Side-chain choices for a nanobody against BTNL8

The target is BTNL8 isoform 2 from Pongo abelii: MAFMLILVLSFYKLASGQWQVTGPGKFVQASVGEDAVFSCSLFPETSAEAMEVRFFRNQLHAVVHLYRDGEDWESKQMPQYRGRTELVKDSIAGGHVSLRLKNITPSDIGLYGCWFSSQIYDEEATWELRVAGQENPGGIGLEKKARPGRIERRPETCSGGDSGSRDSSPAALCF

The starting nanobody is: EVQLVESGGGLVQAGGSLRLSCVASGITISRNFMAWYRQPPGNERDWVATIVARNTDYADSVKGRFTVSRDNAKNTLYLQMNSLEPEDTATYYCWDENNDIWGQGTLVTVSS

Predicted complex (target, then binder):
Amino acid sequence: MAFMLILVLSFYKLASGQWQVTGPGKFVQASVGEDAVFSCSLFPETSAEAMEVRFFRNQLHAVVHLYRDGEDWESKQMPQYRGRTELVKDSIAGGHVSLRLKNITPSDIGLYGCWFSSQIYDEEATWELRVAGQENPGGIGLEKKARPGRIERRPETCSGGDSGSRDSSPAALCF
Amino acid sequence: EVQLVESGGGLVQAGGSLRLSCVASGITISRNFMAWYRQPPGNERDWVATIVARNTDYADSVKGRFTVSRDNAKNTLYLQMNSLEPEDTATYYCWDENNDIWGQGTLVTVSS
Repeated sequence: MAFMLILVLSFYKLASGQWQVTGPGKFVQASVGEDAVFSCSLFPETSAEAMEVRFFRNQLHAVVHLYRDGEDWESKQMPQYRGRTELVKDSIAGGHVSLRLKNITPSDIGLYGCWFSSQIYDEEATWELRVAGQENPGGIGLEKKARPGRIERRPETCSGGDSGSRDSSPAALCF
Repeated sequence: EVQLVESGGGLVQAGGSLRLSCVASGITISRNFMAWYRQPPGNERDWVATIVARNTDYADSVKGRFTVSRDNAKNTLYLQMNSLEPEDTATYYCWDENNDIWGQGTLVTVSS
């Protein structure tokens, strides 16, 4: 029964041009000076080659990495991420990408997401980056970013998340 | 020629409303990542709102008061601003991220 439901839902999504985004989980942990890897994939498997793929910090305008028109756009990244990201695209035709964020610092702690957009549909996933040996602020938890057709909740600021107990009010991260 | 042209700015009393328009020519904006920014006097340019695909998003300071929208038939981006406060005084700019083009800006002054 569950297998047949999965098959029916997969066929419906393929016929309608819809898909779900699976992120790396609730959180990703890295140590200072290491790289973090954010793996995102589409279900059902759908090519993302012709899609826009946006890795963001808190909100979509806060670009960590932008893939658009088959190219990576360093000039659109927030300054603190330029030169620190590599999008692994080996399996992008199957809807799988991974973003390598190099040389993690405590200021990288916070909420991240991946957003995929075709001409007719878009969807995202979010997670928290935690840095080993650094204390996450106890009151900030994971904040689900609101979107039309999903969860319509918005953070108080245009972006958030940095090291330590600082709030999610990162106006300096809006460009 | 490719350009974005804002209009609809002006002087308004606190509590009032304005609708800004951003008309695109030489490009089609119907699916582009479009944004409104504002630059208060003597300050840096701040993000206000974004529209892309089905998504809209707002800075906390304008949430619930401002609405971004797009009319694809007119190739125009709008910003409806309600319940204006003196702190909303700024030059408002539209931006097309896909083409990396800014408008010239339109001044909004909110008096107490």

The site includes the target's strand residues Glu52, Arg54, Arg68, Trp115 and Asp122, loops around Leu60 and Gln119, and the helical Lys76. Each chain is numbered sequentially, with no antibody numbering scheme. Every structure here is predicted, and every binding outcome is computed from those structures rather than measured.

1. What does serine in place of Phe33, in the binder's CDR1, do? Computed binding goes down. Phenylalanine packs against the target's Arg54, Leu60 and His61, whereas serine offers only a hydrogen bond to that arginine. The pose shifts and contacts form elsewhere, but they apparently cannot make up for the ring.

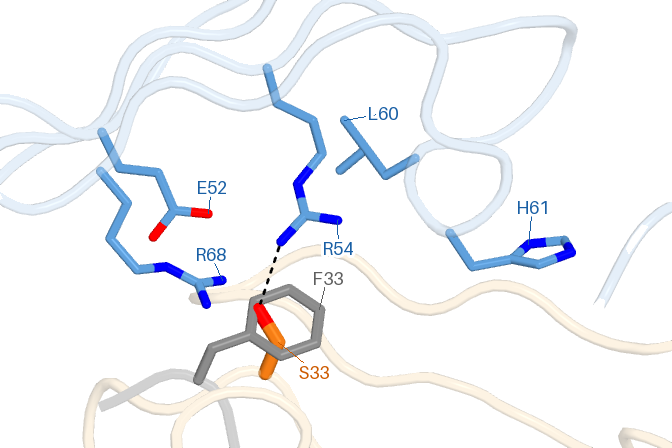
Serine in place of Phe33 near target Arg54, Leu60 and His61, with the old side chain gray, the new one orange and target residues blue. Only one of the repeated predictions is pictured each time, with dashes for its possible hydrogen bonds; a bond that most other predictions lack is treated as absent in the text.

2. How does a mutant fare with tryptophan in place of Asn55 (CDR2) and glutamine in place of Asn98 (CDR3)? Computed binding goes down sharply. Tryptophan keeps the contact with target Leu60 and reaches Trp115 and Arg147, but gives up a hydrogen bond to Asp122. Glutamine lies against target Arg68, as asparagine does. The binder shifts and its Asp100 loses a salt bridge to target Lys76. Neither substitution can be blamed individually.

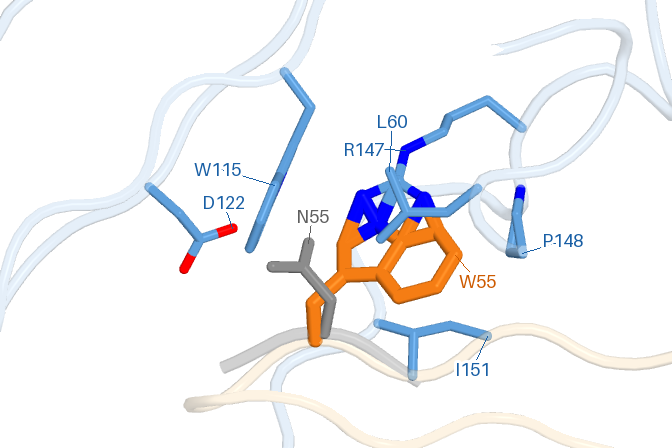
Tryptophan in place of Asn55 near target Leu60, Trp115, Asp122 and Arg147.

3. What about histidine in place of Phe33? Computed binding goes down a long way. Histidine hydrogen-bonds to the target's Glu52 and Arg54 and packs against Arg54 and Trp115, but leaves Leu60 and His61. A polar ring seems a poor substitute for a nonpolar one here.

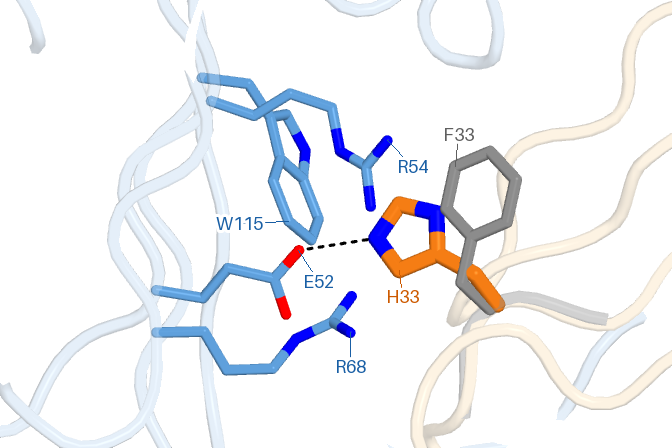
Histidine in place of Phe33 near target Glu52, Arg54 and Trp115.

4. What follows from isoleucine in place of Ala53, in CDR2? Computed binding goes up, and this mutant becomes the running best. Alanine only grazes the target's Trp115, Ser117 and Asp122, while isoleucine rests against Gln119, Tyr121 and Asp122. The larger nonpolar side chain probably fills unused space. As the pose adjusts, binder Trp102 meets target Pro170, though binder Asn55 and Asp57 each lose a hydrogen bond.

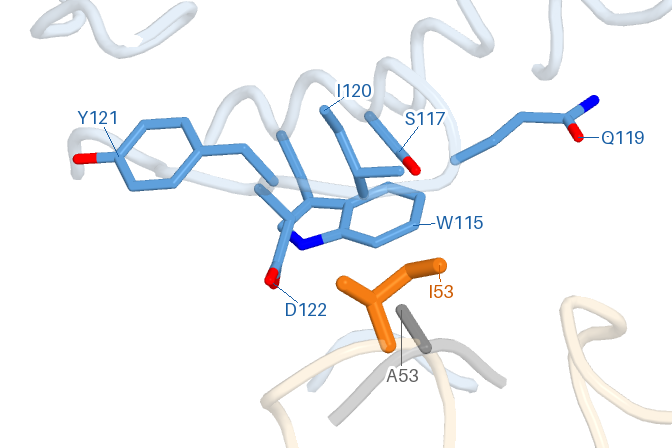
Isoleucine in place of Ala53 near target Gln119, Tyr121 and Asp122.

5. With Ile53 present, what does serine in place of Phe33 do? Computed binding goes down steeply. The mutant cannot be placed on the target with confidence, so its contacts are unknown. Removing the ring that covers target Arg54, Leu60 and His61 is the likely cause.

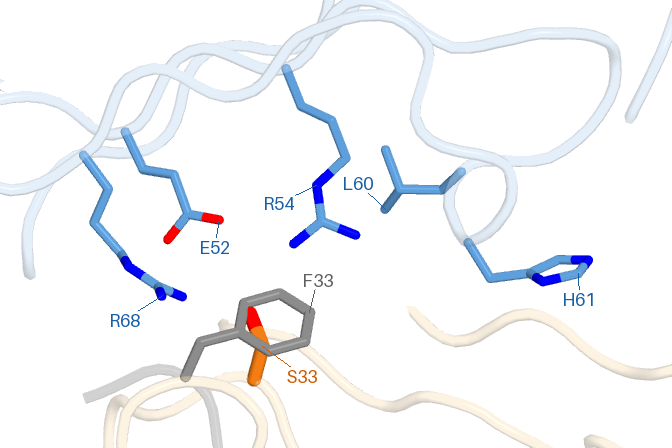
Serine in place of Phe33, shown with target Arg54, Leu60 and His61.

6. What happens with lysine in place of Glu97, in CDR3? Computed binding goes far down, and no reliable pose emerges. Glutamate forms salt bridges with the target's Arg54 and Arg68 and lies against Lys76. Lysine would presumably be repelled by this positive cluster, despite the acidic target Glu52 nearby.

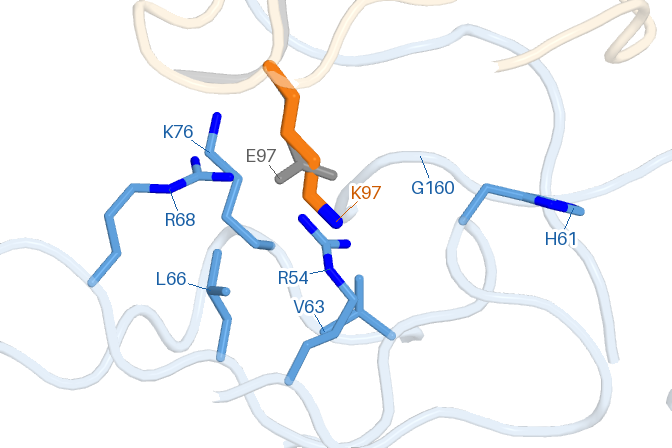
Lysine in place of Glu97, laid onto the earlier pose near target Arg54, Arg68 and Lys76.

7. What comes of leucine in place of Phe33 together with aspartate in place of Asn55? Computed binding goes down. Leucine keeps only target Leu60 of the ring's partners. Aspartate trades Leu60 for salt bridges to target Arg147, Arg150 and Arg153, but sits near the like-charged Glu124. In the shifted pose, binder Glu97 and Asp100 lose packing and a salt bridge, respectively, with target Lys76. The two substitutions' effects cannot be separated.

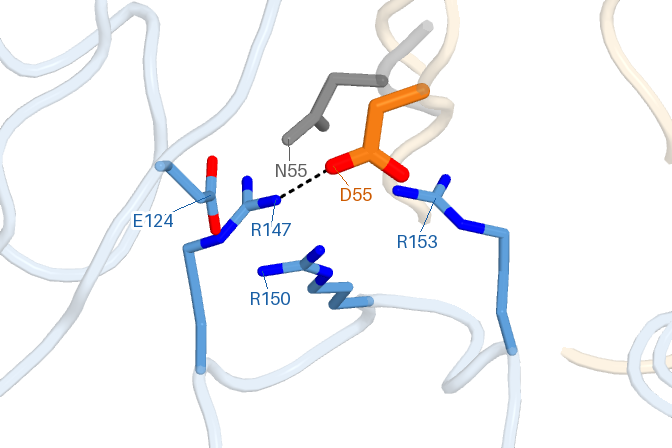
Aspartate in place of Asn55 near target Glu124, Arg147, Arg150 and Arg153.

8. How does lysine in place of the binder's Arg54, in CDR2, compare? Computed binding holds about level, and the running best stays. Arginine packs against target Tyr121 and hydrogen-bonds with Asp122, while lysine scarcely reaches Asp122. The contacts do not explain why this loss costs so little.

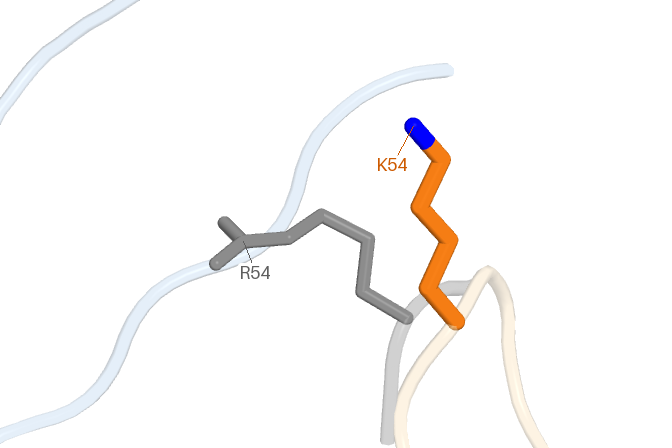
Lysine in place of binder Arg54, with no target residue close enough to draw.

9. What is the effect of glutamine in place of Asp57, in CDR2? Computed binding goes up, making this the running best. Aspartate only brushes target Gln59. The longer, neutral glutamine packs against Gln59 and Leu60 and hydrogen-bonds to the Leu60 backbone. That fit appears to outweigh the packing lost between binder Asn55 and target Leu60, and between binder Trp102 and target Pro170.

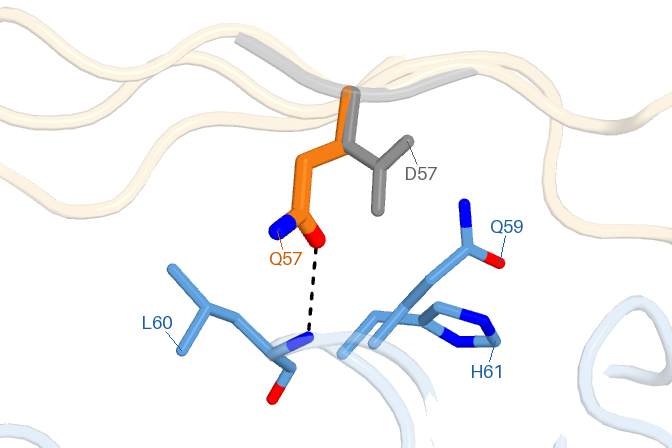
Glutamine in place of Asp57 near target Gln59, Leu60 and His61.

10. How does leucine in place of Phe33 fare alongside proline in place of the binder's Arg54? Computed binding goes down heavily. Leucine touches target Arg54 and His61 but misses Leu60. Proline packs against target Tyr121 and Asp122, without arginine's hydrogen bond and salt bridge to Asp122, and may also constrain the loop. Binder Glu97 and Asp100 again lose contacts with target Lys76. Either substitution, or both, could be responsible.

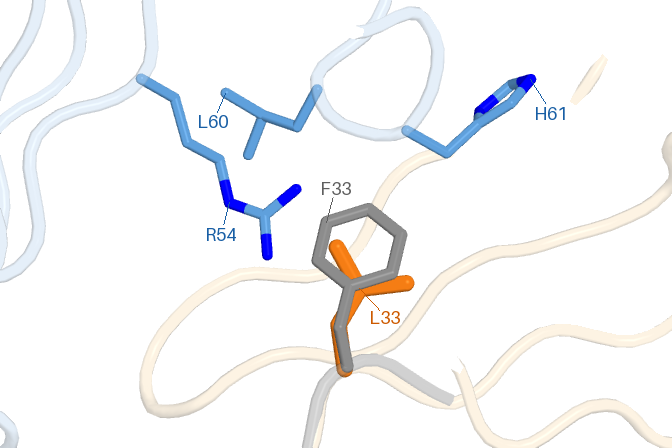
Leucine in place of Phe33 near target Arg54, Leu60 and His61.

11. What does tryptophan in place of Asn98 bring? Computed binding goes down. Asparagine hardly meets the target's Glu52 and Arg68, whereas tryptophan packs against Arg68, Trp73 and Lys76. However, the binder moves: its Trp47 and Gln57 come off target Gln59, and Gln57 loses its hydrogen bond to Leu60. The local gain seems to cost more across the interface.

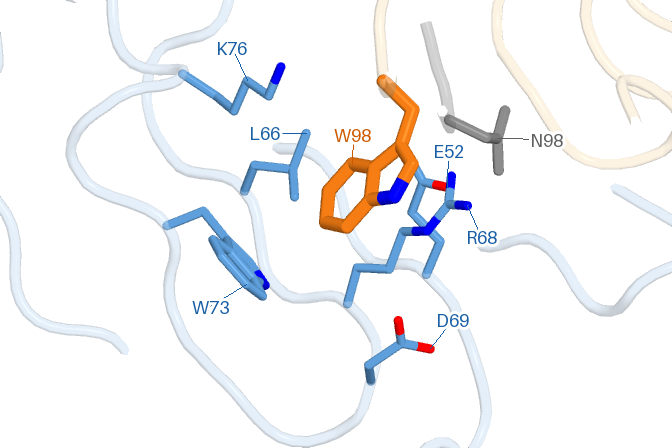
Tryptophan in place of Asn98 near target Arg68, Trp73 and Lys76.

12. What about valine in place of Tyr58 (CDR2) with aspartate in place of Glu97? Computed binding goes up, and both substitutions join the running best. Tyrosine's backbone hydrogen-bonds to target Gln59, while valine makes no lasting contact. The shorter aspartate keeps the salt bridges to target Arg54 and Arg68 and adds one to Lys76. Binder Phe33 trades target His61 for Trp115, and binder Tyr37 and Val52 gain target Pro170 and Leu60, respectively. The extra bridge may help, but neither substitution is tested alone.

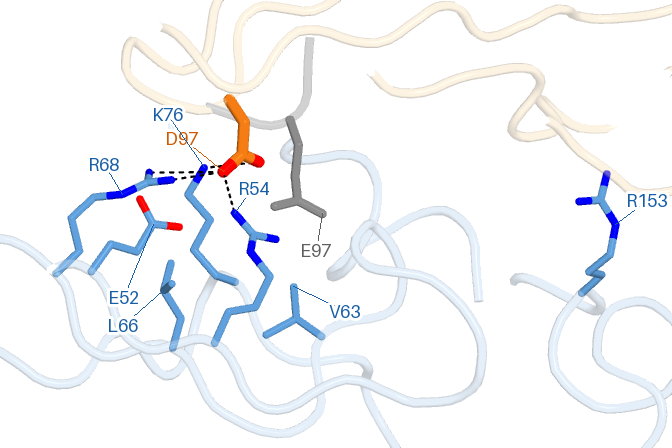
Aspartate in place of Glu97 near target Glu52, Arg54, Arg68 and Lys76.

13. What results from phenylalanine in place of Thr50, in CDR2? Computed binding goes down by a wide margin. Threonine just skims target His61, and phenylalanine packs against Leu60. The ring seems to displace its neighbors: binder Val52 loses target Leu60 and Asp122, and binder Ile53 loses target Tyr121.

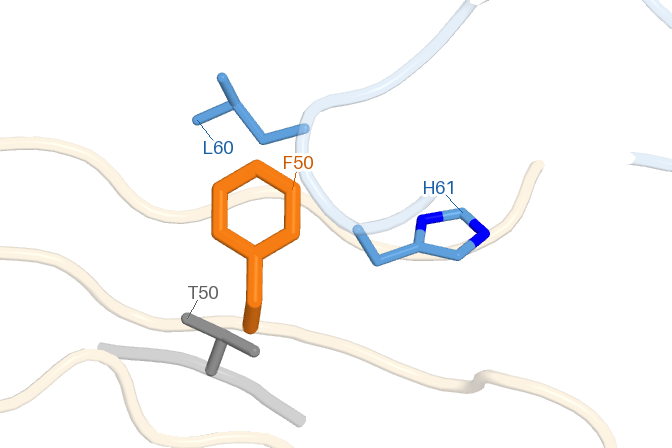
Phenylalanine in place of Thr50 near target Leu60 and His61.

14. Where does lysine in place of Arg31 (CDR1), with tyrosine in place of Asn98, leave the design? Computed binding is essentially unchanged, and neither substitution is kept. Lysine drops arginine's hydrogen bond to the backbone of target Gln119. Tyrosine packs against target Arg68 and Asp69 and hydrogen-bonds to Asp69, while binder Trp95 leaves target Pro170. These changes may cancel, or each may matter little.

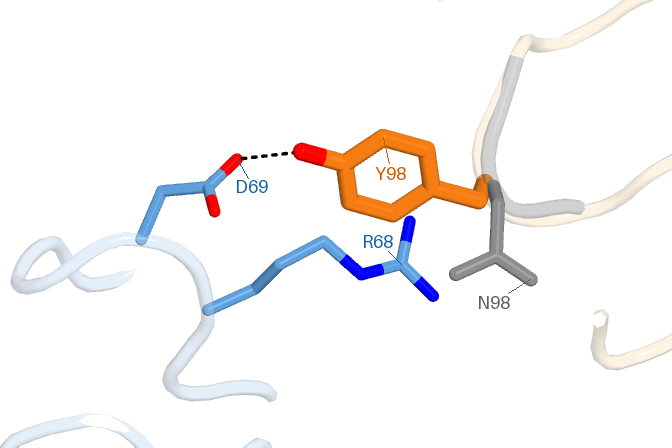
Tyrosine in place of Asn98 near target Arg68 and Asp69.

15. And asparagine in place of Arg31? Computed binding stays about the same, so the running best keeps arginine. Asparagine also hydrogen-bonds to the backbone of target Gln119, suggesting that a positive charge is unnecessary here.

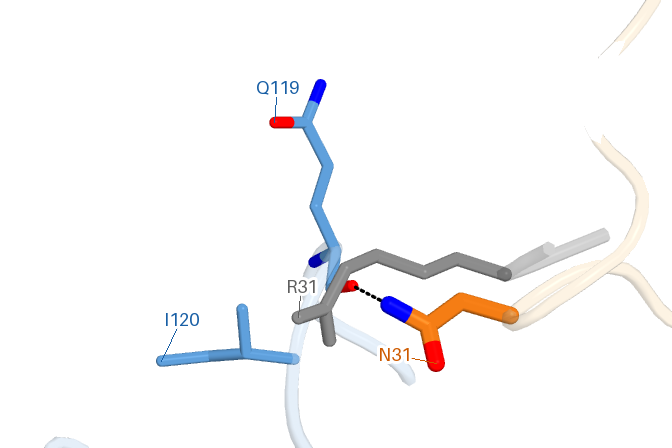
Asparagine in place of Arg31 near target Gln119 and Ile120.

16. What does leucine in place of Gln57 do? Computed binding goes down. Leucine still packs against target Leu60, but loses Gln59 and cannot make glutamine's hydrogen bond to the Leu60 backbone. Binder Val52 also slips off Leu60. This position seems to need both reach and a polar tip.

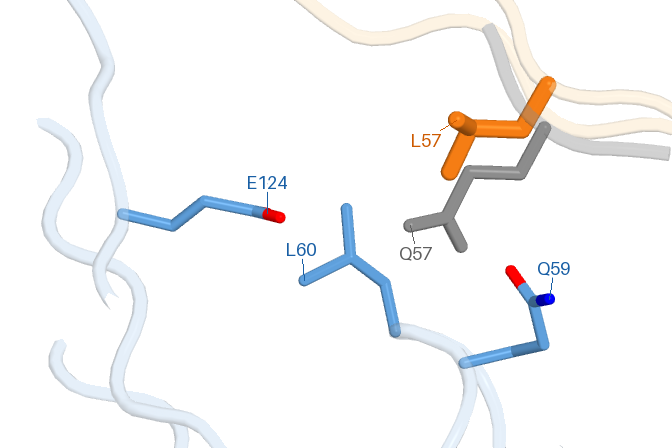
Leucine in place of Gln57 near target Gln59 and Leu60.

The best design overall is mutant 12, carrying Ile53, Gln57, Val58 and Asp97. Its computed binding is far above that of the start, and its predicted interface is confident.

Its sequence is: EVQLVESGGGLVQAGGSLRLSCVASGITISRNFMAWYRQPPGNERDWVATIVIRNTQVADSVKGRFTVSRDNAKNTLYLQMNSLEPEDTATYYCWDDNNDIWGQGTLVTVSS

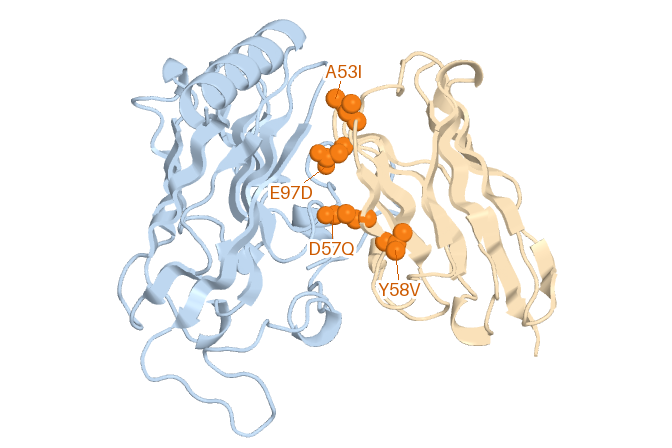
The final complex, with the target pale blue, the binder pale orange and the side chains that differ from the start as orange spheres.

The predictions favor a binder with phenylalanine at 33, covering target Arg54, Leu60 and Trp115, and an acid at 97, facing target Arg54, Arg68 and Lys76. They also favor isoleucine at 53 against target Tyr121 and Asp122, and a long, neutral hydrogen-bond donor at 57 for the Gln59–Leu60 loop. Binder positions 31 and 54 tolerate the polar replacements tried. The predictions disfavor small or polar side chains at 33, positive charge at 97, leucine at 57, phenylalanine at 50 and tryptophan at 98, the last two apparently because their added contacts disturb the rest of the interface.